User: What are the two sequences?

Expert: The target is a LAGLIDADG homing endonuclease domain-containing protein from Candidatus Wolfebacteria, possibly just one domain of it: MGSHCGKKRKPLTKTQALKIHAKGRASTRYHFVLTREDIRTLVRMIQDGKGRFIEKQSNRVTRWSVEYCDITWNLVYDKIRHTLITCLPLKKE

The starting design is an 81-residue minibinder: DLYEVAIAFLREAIKRARSERDFEKLVRAMSIFDEMYYLYEDLESRGASRSELRRLVRRYYRRMRRVIGFDASKIFSEYLQ

User: Where does it sit?

Expert: Two binder helices lie against the target's strands and loops. The first meets target residues including Glu55, Gln57, Val61 and Arg63, while the second reaches Arg60, Arg81, Ile85, Thr86 and the loop around His21. All structures and binding changes here are computed, not measured. Each mutant is compared with the parent, the best design so far.

User: Binder Ile14 packs on target Gln57 and Val61, Glu35 on Leu18 and His21, and Tyr37 has no steady partner. Do Ile14 to Phe, Glu35 to Asp and Tyr37 to Asp together loosen the hold?

Expert: Yes, the predicted hold is greatly reduced. No reliable pose emerges, and the three replacements cannot be judged separately.

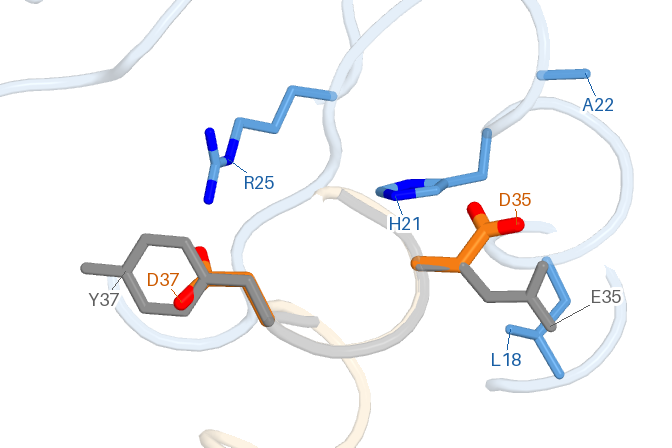
Tyr37 to Asp and Glu35 to Asp on the parent's pose near Leu18, His21 and Arg25, with old side chains gray, new ones orange and target residues blue. These views use one predicted model apiece and draw its polar contacts as dashes; the discussion ignores those that don't recur across predictions.

User: Binder Leu10 touches target Val76, Leu26 touches Ile85, and Asp34 contacts His21, Arg25 and Thr86. With Leu10 to Asn, Leu26 to Phe and Asp34 to Ser, would binding strengthen?

Expert: Yes, greatly, in the prediction, and this becomes the parent. In a shifted pose, Asn10 hydrogen-bonds to target Gln57 and touches Leu88, Phe26 spans Ile85 and Thr86, and Ser34 has no steady partner. Binder Phe23 and Met30 also gain hydrophobic contacts. Broader packing may outweigh the lost salt bridges, though no single replacement can be credited.

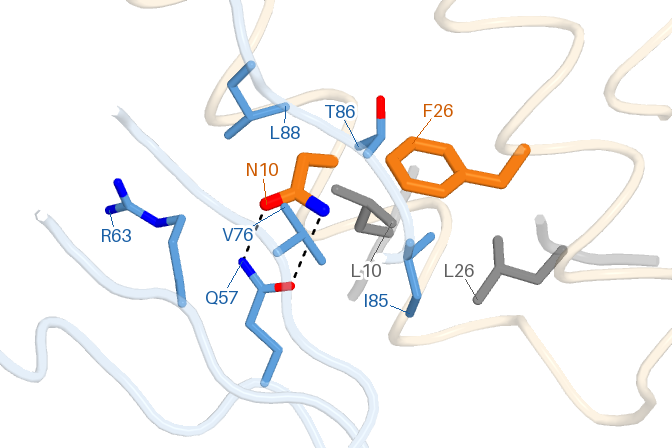
Leu10 to Asn and Leu26 to Phe, with target Gln57, Ile85, Thr86 and Leu88.

User: Binder Tyr3 hydrogen-bonds to target Asn74 and lies on Pro89, Leu90 and Lys91. Summarise the effect of Tyr3 to Phe with Phe26 to Trp.

Expert: Reduced predicted binding. Phe3 keeps only Lys91, while Trp26 adds Val76. Losing the hydroxyl that bonds to Asn74 may matter, but so may tryptophan's bulk.

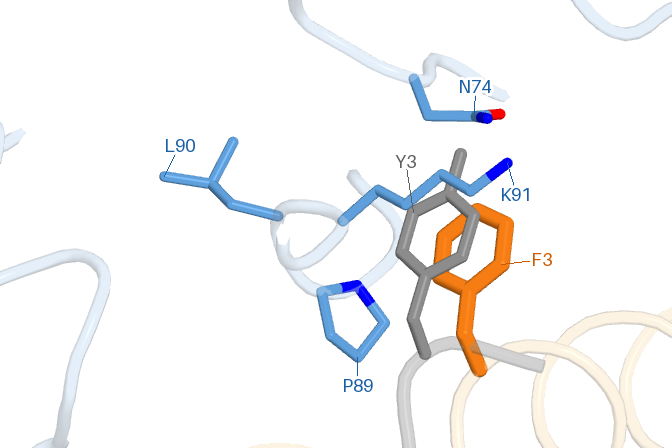
Tyr3 to Phe, with target Asn74, Pro89, Leu90 and Lys91.

User: Does Ile14 to Val, against target Gln57 and Val61, weaken the hold?

Expert: Yes, the modelled hold is reduced. Valine keeps both partners, but the pose shifts and binder Phe26 loses target Thr86. In this parent, the shorter side chain may seat the helices less well.

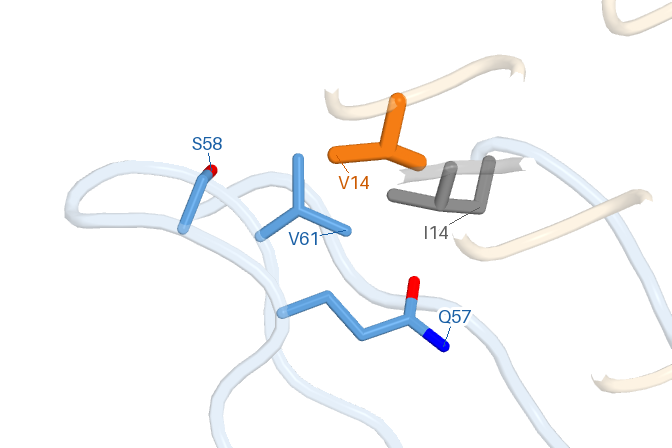
Ile14 to Val, with target Gln57, Ser58 and Val61.

User: On the second helix, Val27 packs on target Ile85, and Met30 on Leu88 and Pro89. Would Val27 to Ala with Met30 to Lys bind more strongly?

Expert: No, it is expected to bind far more weakly, with no dependable pose. Shrinking one side chain and charging the other probably spoils the match to this hydrophobic surface.

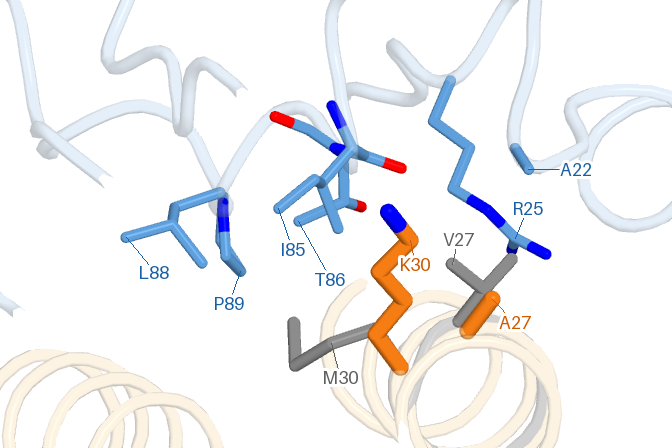
Met30 to Lys and Val27 to Ala on the parent's pose, with target Ile85, Leu88 and Pro89.

User: Binder Phe33 rests on target Pro89. Sum up Phe33 to Asn.

Expert: Greatly reduced predicted binding. Asn33 finds no steady partner, the pose moves, and binder Asn10 loses its bond to target Gln57. Aromatic rings pack well on proline, so this one may steady the whole arrangement.

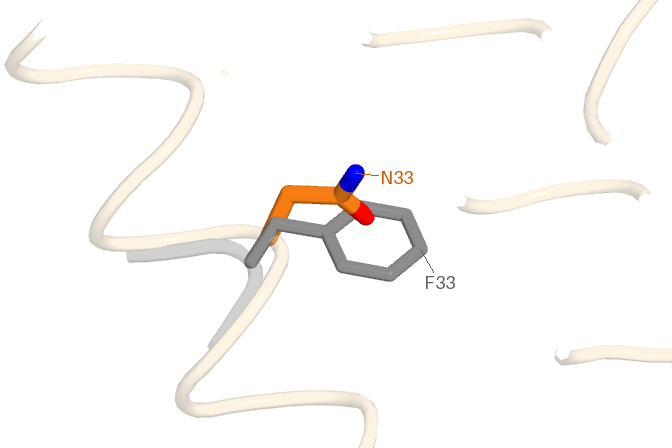
Phe33 to Asn, with the old binder laid onto the new pose and no target residue close enough to draw.

User: Binder Tyr38 only grazes target Arg29. Does Tyr38 to Asp reduce the hold?

Expert: Yes, sharply, by prediction. Asp38 touches target Ser27, and the shifted binder loses contacts with Asn74, Leu88 and Pro89. The tyrosine's own slight contact does not explain so large an effect.

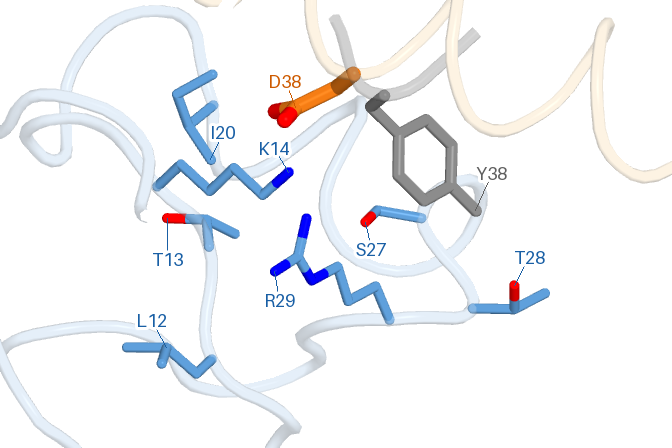
Tyr38 to Asp, with target Ser27, Thr28 and Arg29.

User: Binder Ala6 touches target Pro89, Glu20 forms salt bridges with Arg60 and Arg81, and Glu35 now lacks a steady partner. Would Ala6 to Gln, Glu20 to Arg and Glu35 to Tyr strengthen binding?

Expert: No, computed binding falls steeply, and the pose is uncertain. Gln6 may crowd the proline and Arg20 may repel the arginines, but neither is tested alone.

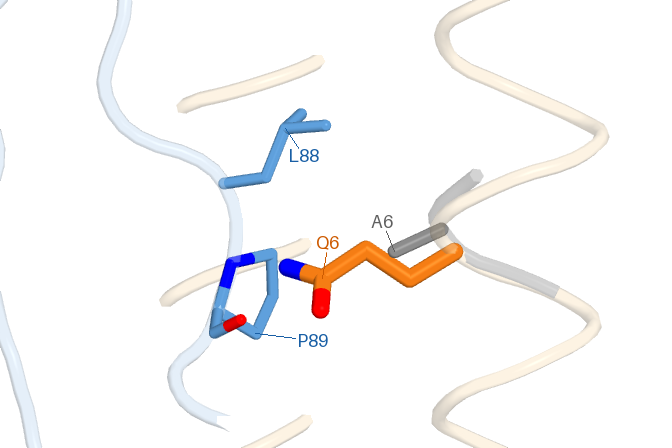
Ala6 to Gln on the parent's pose, with target Leu88 and Pro89.

User: What is the consequence of Glu20 to Trp, at that same arginine pair?

Expert: Essentially unaltered predicted binding, so the parent stays. Trp20 packs on target Arg81. An aromatic face against arginine may make up for the salt bridges, or those may contribute little.

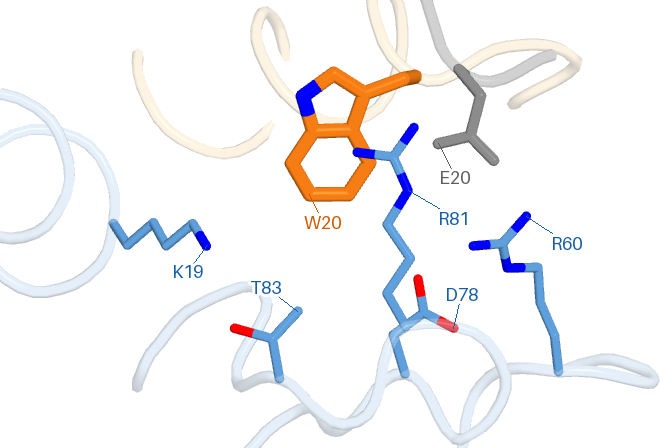
Glu20 to Trp, with target Arg60, Asp78 and Arg81.

User: Binder Arg11 forms a salt bridge with target Glu55 but sits near the like-charged Arg63. Does Arg11 to Thr loosen the hold?

Expert: Yes, the predicted hold is much weaker. Threonine only brushes Glu55 and Gln57. The salt bridge seems to be worth more than any repulsion costs.

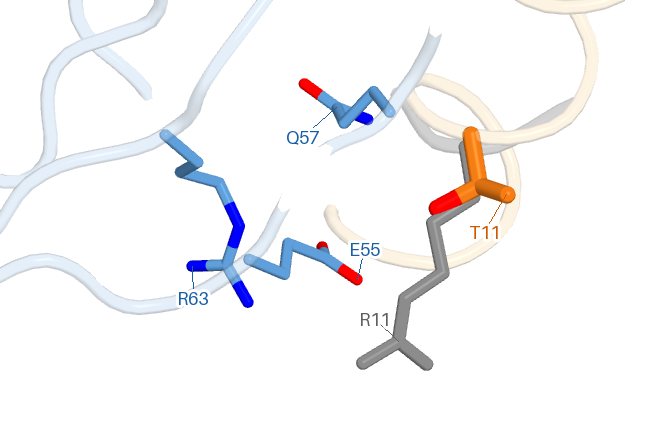
Arg11 to Thr, with target Glu55, Gln57 and Arg63.

User: Binder Glu35 has no steady contact. Would Glu35 to Asp alone improve binding?

Expert: No, modelled binding stays about the same, and the parent is kept. The pose shifts, but Asp35 also lacks a partner, which probably explains the tolerance.

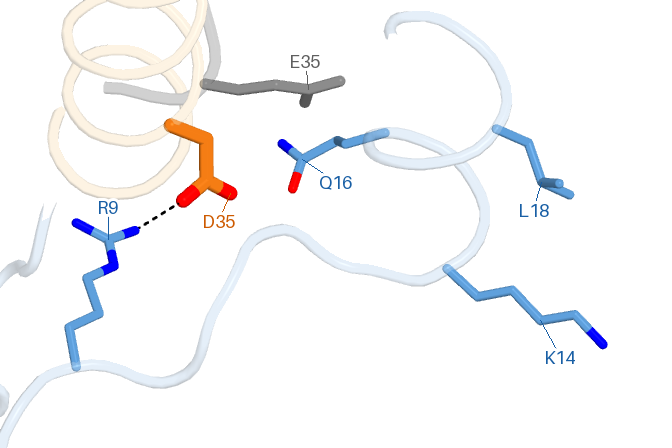
Glu35 to Asp, with target Lys14, Gln16 and Leu18.

User: Summarise Ile14 to Lys, at the contact with target Gln57 and Val61.

Expert: Greatly reduced predicted binding, with no trustworthy pose. A long, charged side chain probably suits the snug spot beside Val61 poorly, especially with target Arg63 nearby.

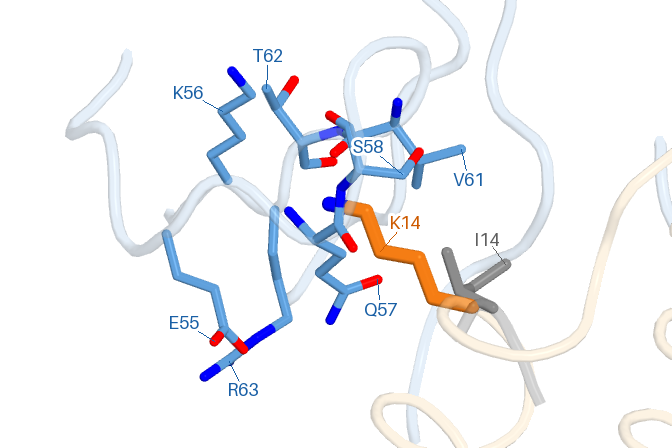
Ile14 to Lys on the parent's pose, with target Gln57, Val61 and Arg63.

User: Binder Arg11 pairs with target Glu55, and Phe26 covers Ile85 and Thr86. Do Arg11 to Tyr and Phe26 to Val reduce the hold?

Expert: Yes, the computed hold drops a long way. The pose shifts, with Tyr11 scarcely reaching Gln57 and Val26 scarcely reaching Ile85. Losing both a salt bridge and a broad packing surface is the likely cause.

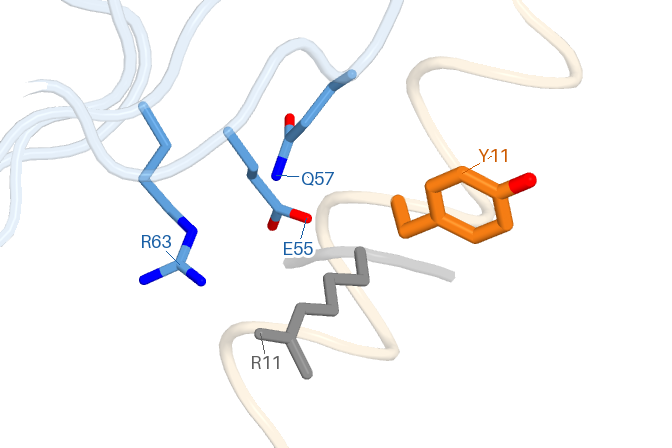
Arg11 to Tyr, with target Glu55, Gln57 and Arg63.

User: Binder Asn10 hydrogen-bonds to target Gln57 and touches Leu88. Would Asn10 to Ser strengthen binding?

Expert: Yes, it is predicted to, and this mutant becomes the parent. Serine keeps both contacts as the pose shifts. Its smaller size may let the helix settle better, although the contacts alone do not explain the gain.

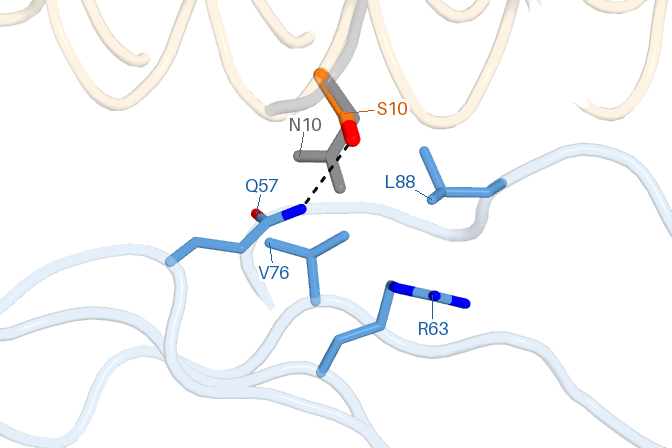
Asn10 to Ser, with target Gln57, Arg63, Val76 and Leu88.

User: Binder Tyr3 bonds to target Asn74 and touches Leu90 and Lys91. Tyr38 now packs on Pro89 and bonds to the Leu90 backbone. Sum up Tyr3 to Glu with Tyr38 to Asn.

Expert: Much lower predicted binding, and no reliable pose. Each tyrosine supplies both a ring and a hydrogen bond around this loop, which the shorter polar residues probably cannot match.

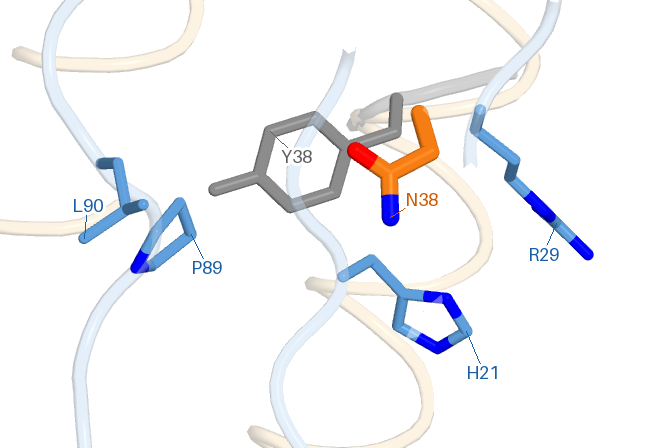
Tyr38 to Asn on the parent's pose, with target Pro89 and Leu90.

User: Binder Ile7 packs on target Arg63, Ser10 meets Gln57 and Leu88, and Phe26 covers Ile85 and Thr86. Do Ile7 to Glu, Ser10 to Val and Phe26 to Leu weaken the hold?

Expert: Yes, greatly, in the model. Glu7 forms a salt bridge with Arg63, but Val10 and Leu26 touch only Ile85 in a shifted pose. Losing the Gln57 bond and the aromatic packing may outweigh the new charge pair.

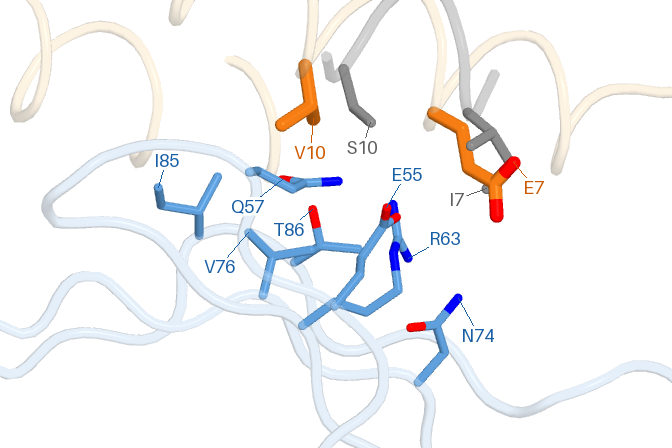
Ile7 to Glu and Ser10 to Val, with target Gln57, Arg63 and Ile85.

User: Binder Ile14 still sits on target Gln57 and Val61, while Asp42 has no steady partner. Would Ile14 to Lys with Asp42 to Tyr bind more strongly?

Expert: No, predicted binding is far weaker, with no settled pose. Lys14 alone does the same on the previous parent, so it is the likelier cause.

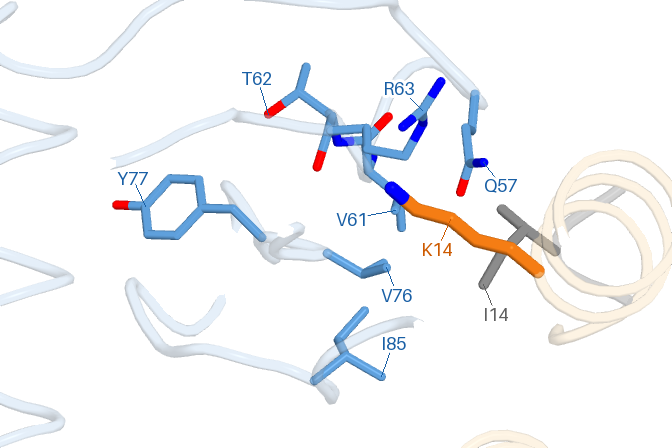
Ile14 to Lys on the parent's pose, with target Gln57, Val61 and Arg63.

User: Binder Tyr3 bonds to target Asn74, Phe26 covers Ile85 and Thr86, and Met30 touches Thr86, Leu88 and Pro89. Summarise Tyr3 to Trp, Phe26 to Tyr and Met30 to Tyr together.

Expert: Greatly reduced computed binding. The pose shifts: Trp3 touches Asn74 and Lys91 without the hydrogen bond, Tyr26 has no steady partner, and Tyr30 keeps only Thr86. Together the larger rings may not fit.

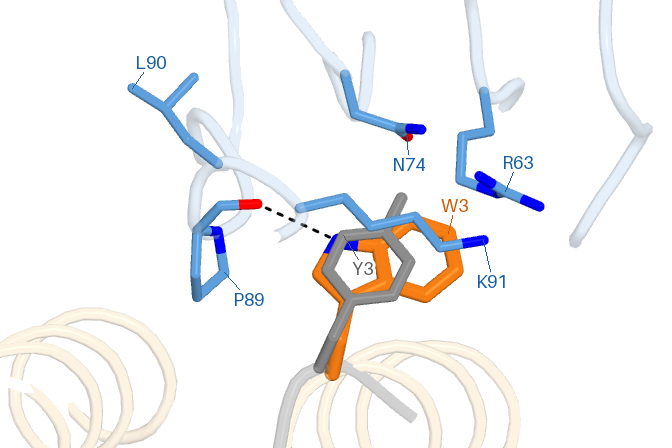
Tyr3 to Trp, with target Asn74, Leu90 and Lys91.

User: Binder Ile7 packs on target Arg63, and Ile14 on Gln57 and Val61. Do Ile7 to Glu and Ile14 to Val reduce the hold?

Expert: No, the predicted hold becomes firmer, and both are carried forward. Glu7 forms a salt bridge with Arg63 and touches Leu88, Val14 keeps both partners, and binder Ser10 adds a backbone hydrogen bond to Gln57. Since Val14 alone is unfavorable on the previous parent, the charge pair is a plausible source of the gain, but neither replacement is isolated here.

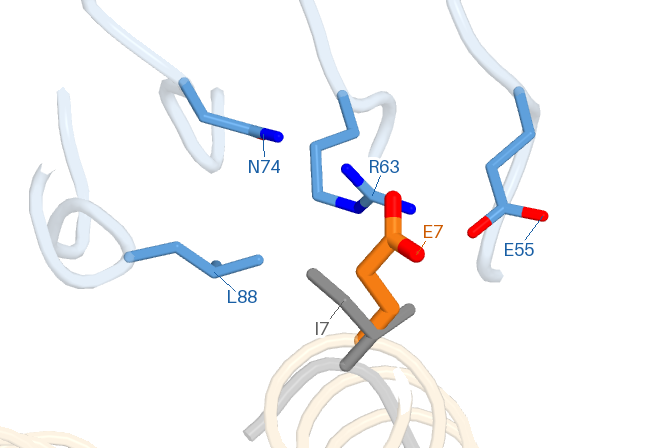
Ile7 to Glu, with target Glu55, Arg63, Asn74 and Leu88.

User: Which design is best overall?

Expert: That last mutant, predicted to bind far better than the start, with a confidently modelled interface. It carries Glu7, Ser10, Val14, Phe26 and Ser34: DLYEVAEAFSREAVKRARSERDFEKFVRAMSIFSEMYYLYEDLESRGASRSELRRLVRRYYRRMRRVIGFDASKIFSEYLQ

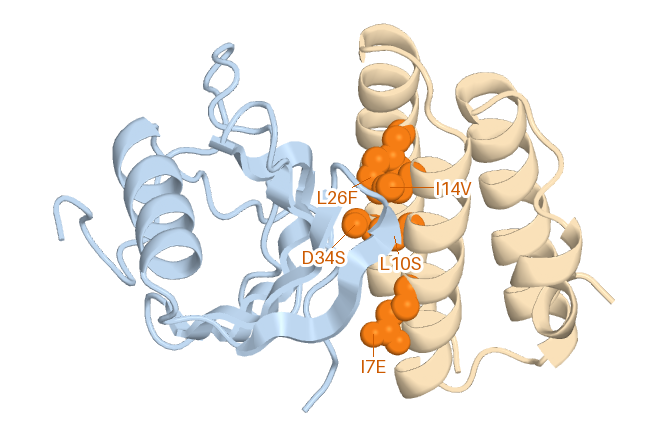
The final complex, with the target pale blue, the binder pale orange and side chains that differ from the start as orange spheres.

User: What does this target want from a binder?

Expert: On the binder's first helix, the predictions favor Arg11 facing target Glu55, a small polar residue at 10 bonding to Gln57, and a compact, branched hydrophobic residue at 14 beside Val61. Glu7 opposite target Arg63 and Tyr3 bonding to Asn74 fit too, though that evidence comes from combined replacements.

On the second helix, they favor hydrophobic cover for the target stretch from Ile85 to Pro89. Binder Phe23, Phe26, Val27 and Met30 line its near end, while Phe33, Tyr37 and Tyr38 gather around Pro89. Binder position 20 tolerates tryptophan, and 35 tolerates aspartate.

They disfavor lysine at binder position 14, removing Arg11, and short polar residues in place of the rings at 33 and 38. Mutants that shrink or enlarge Phe26 also fare worse, though always alongside other replacements.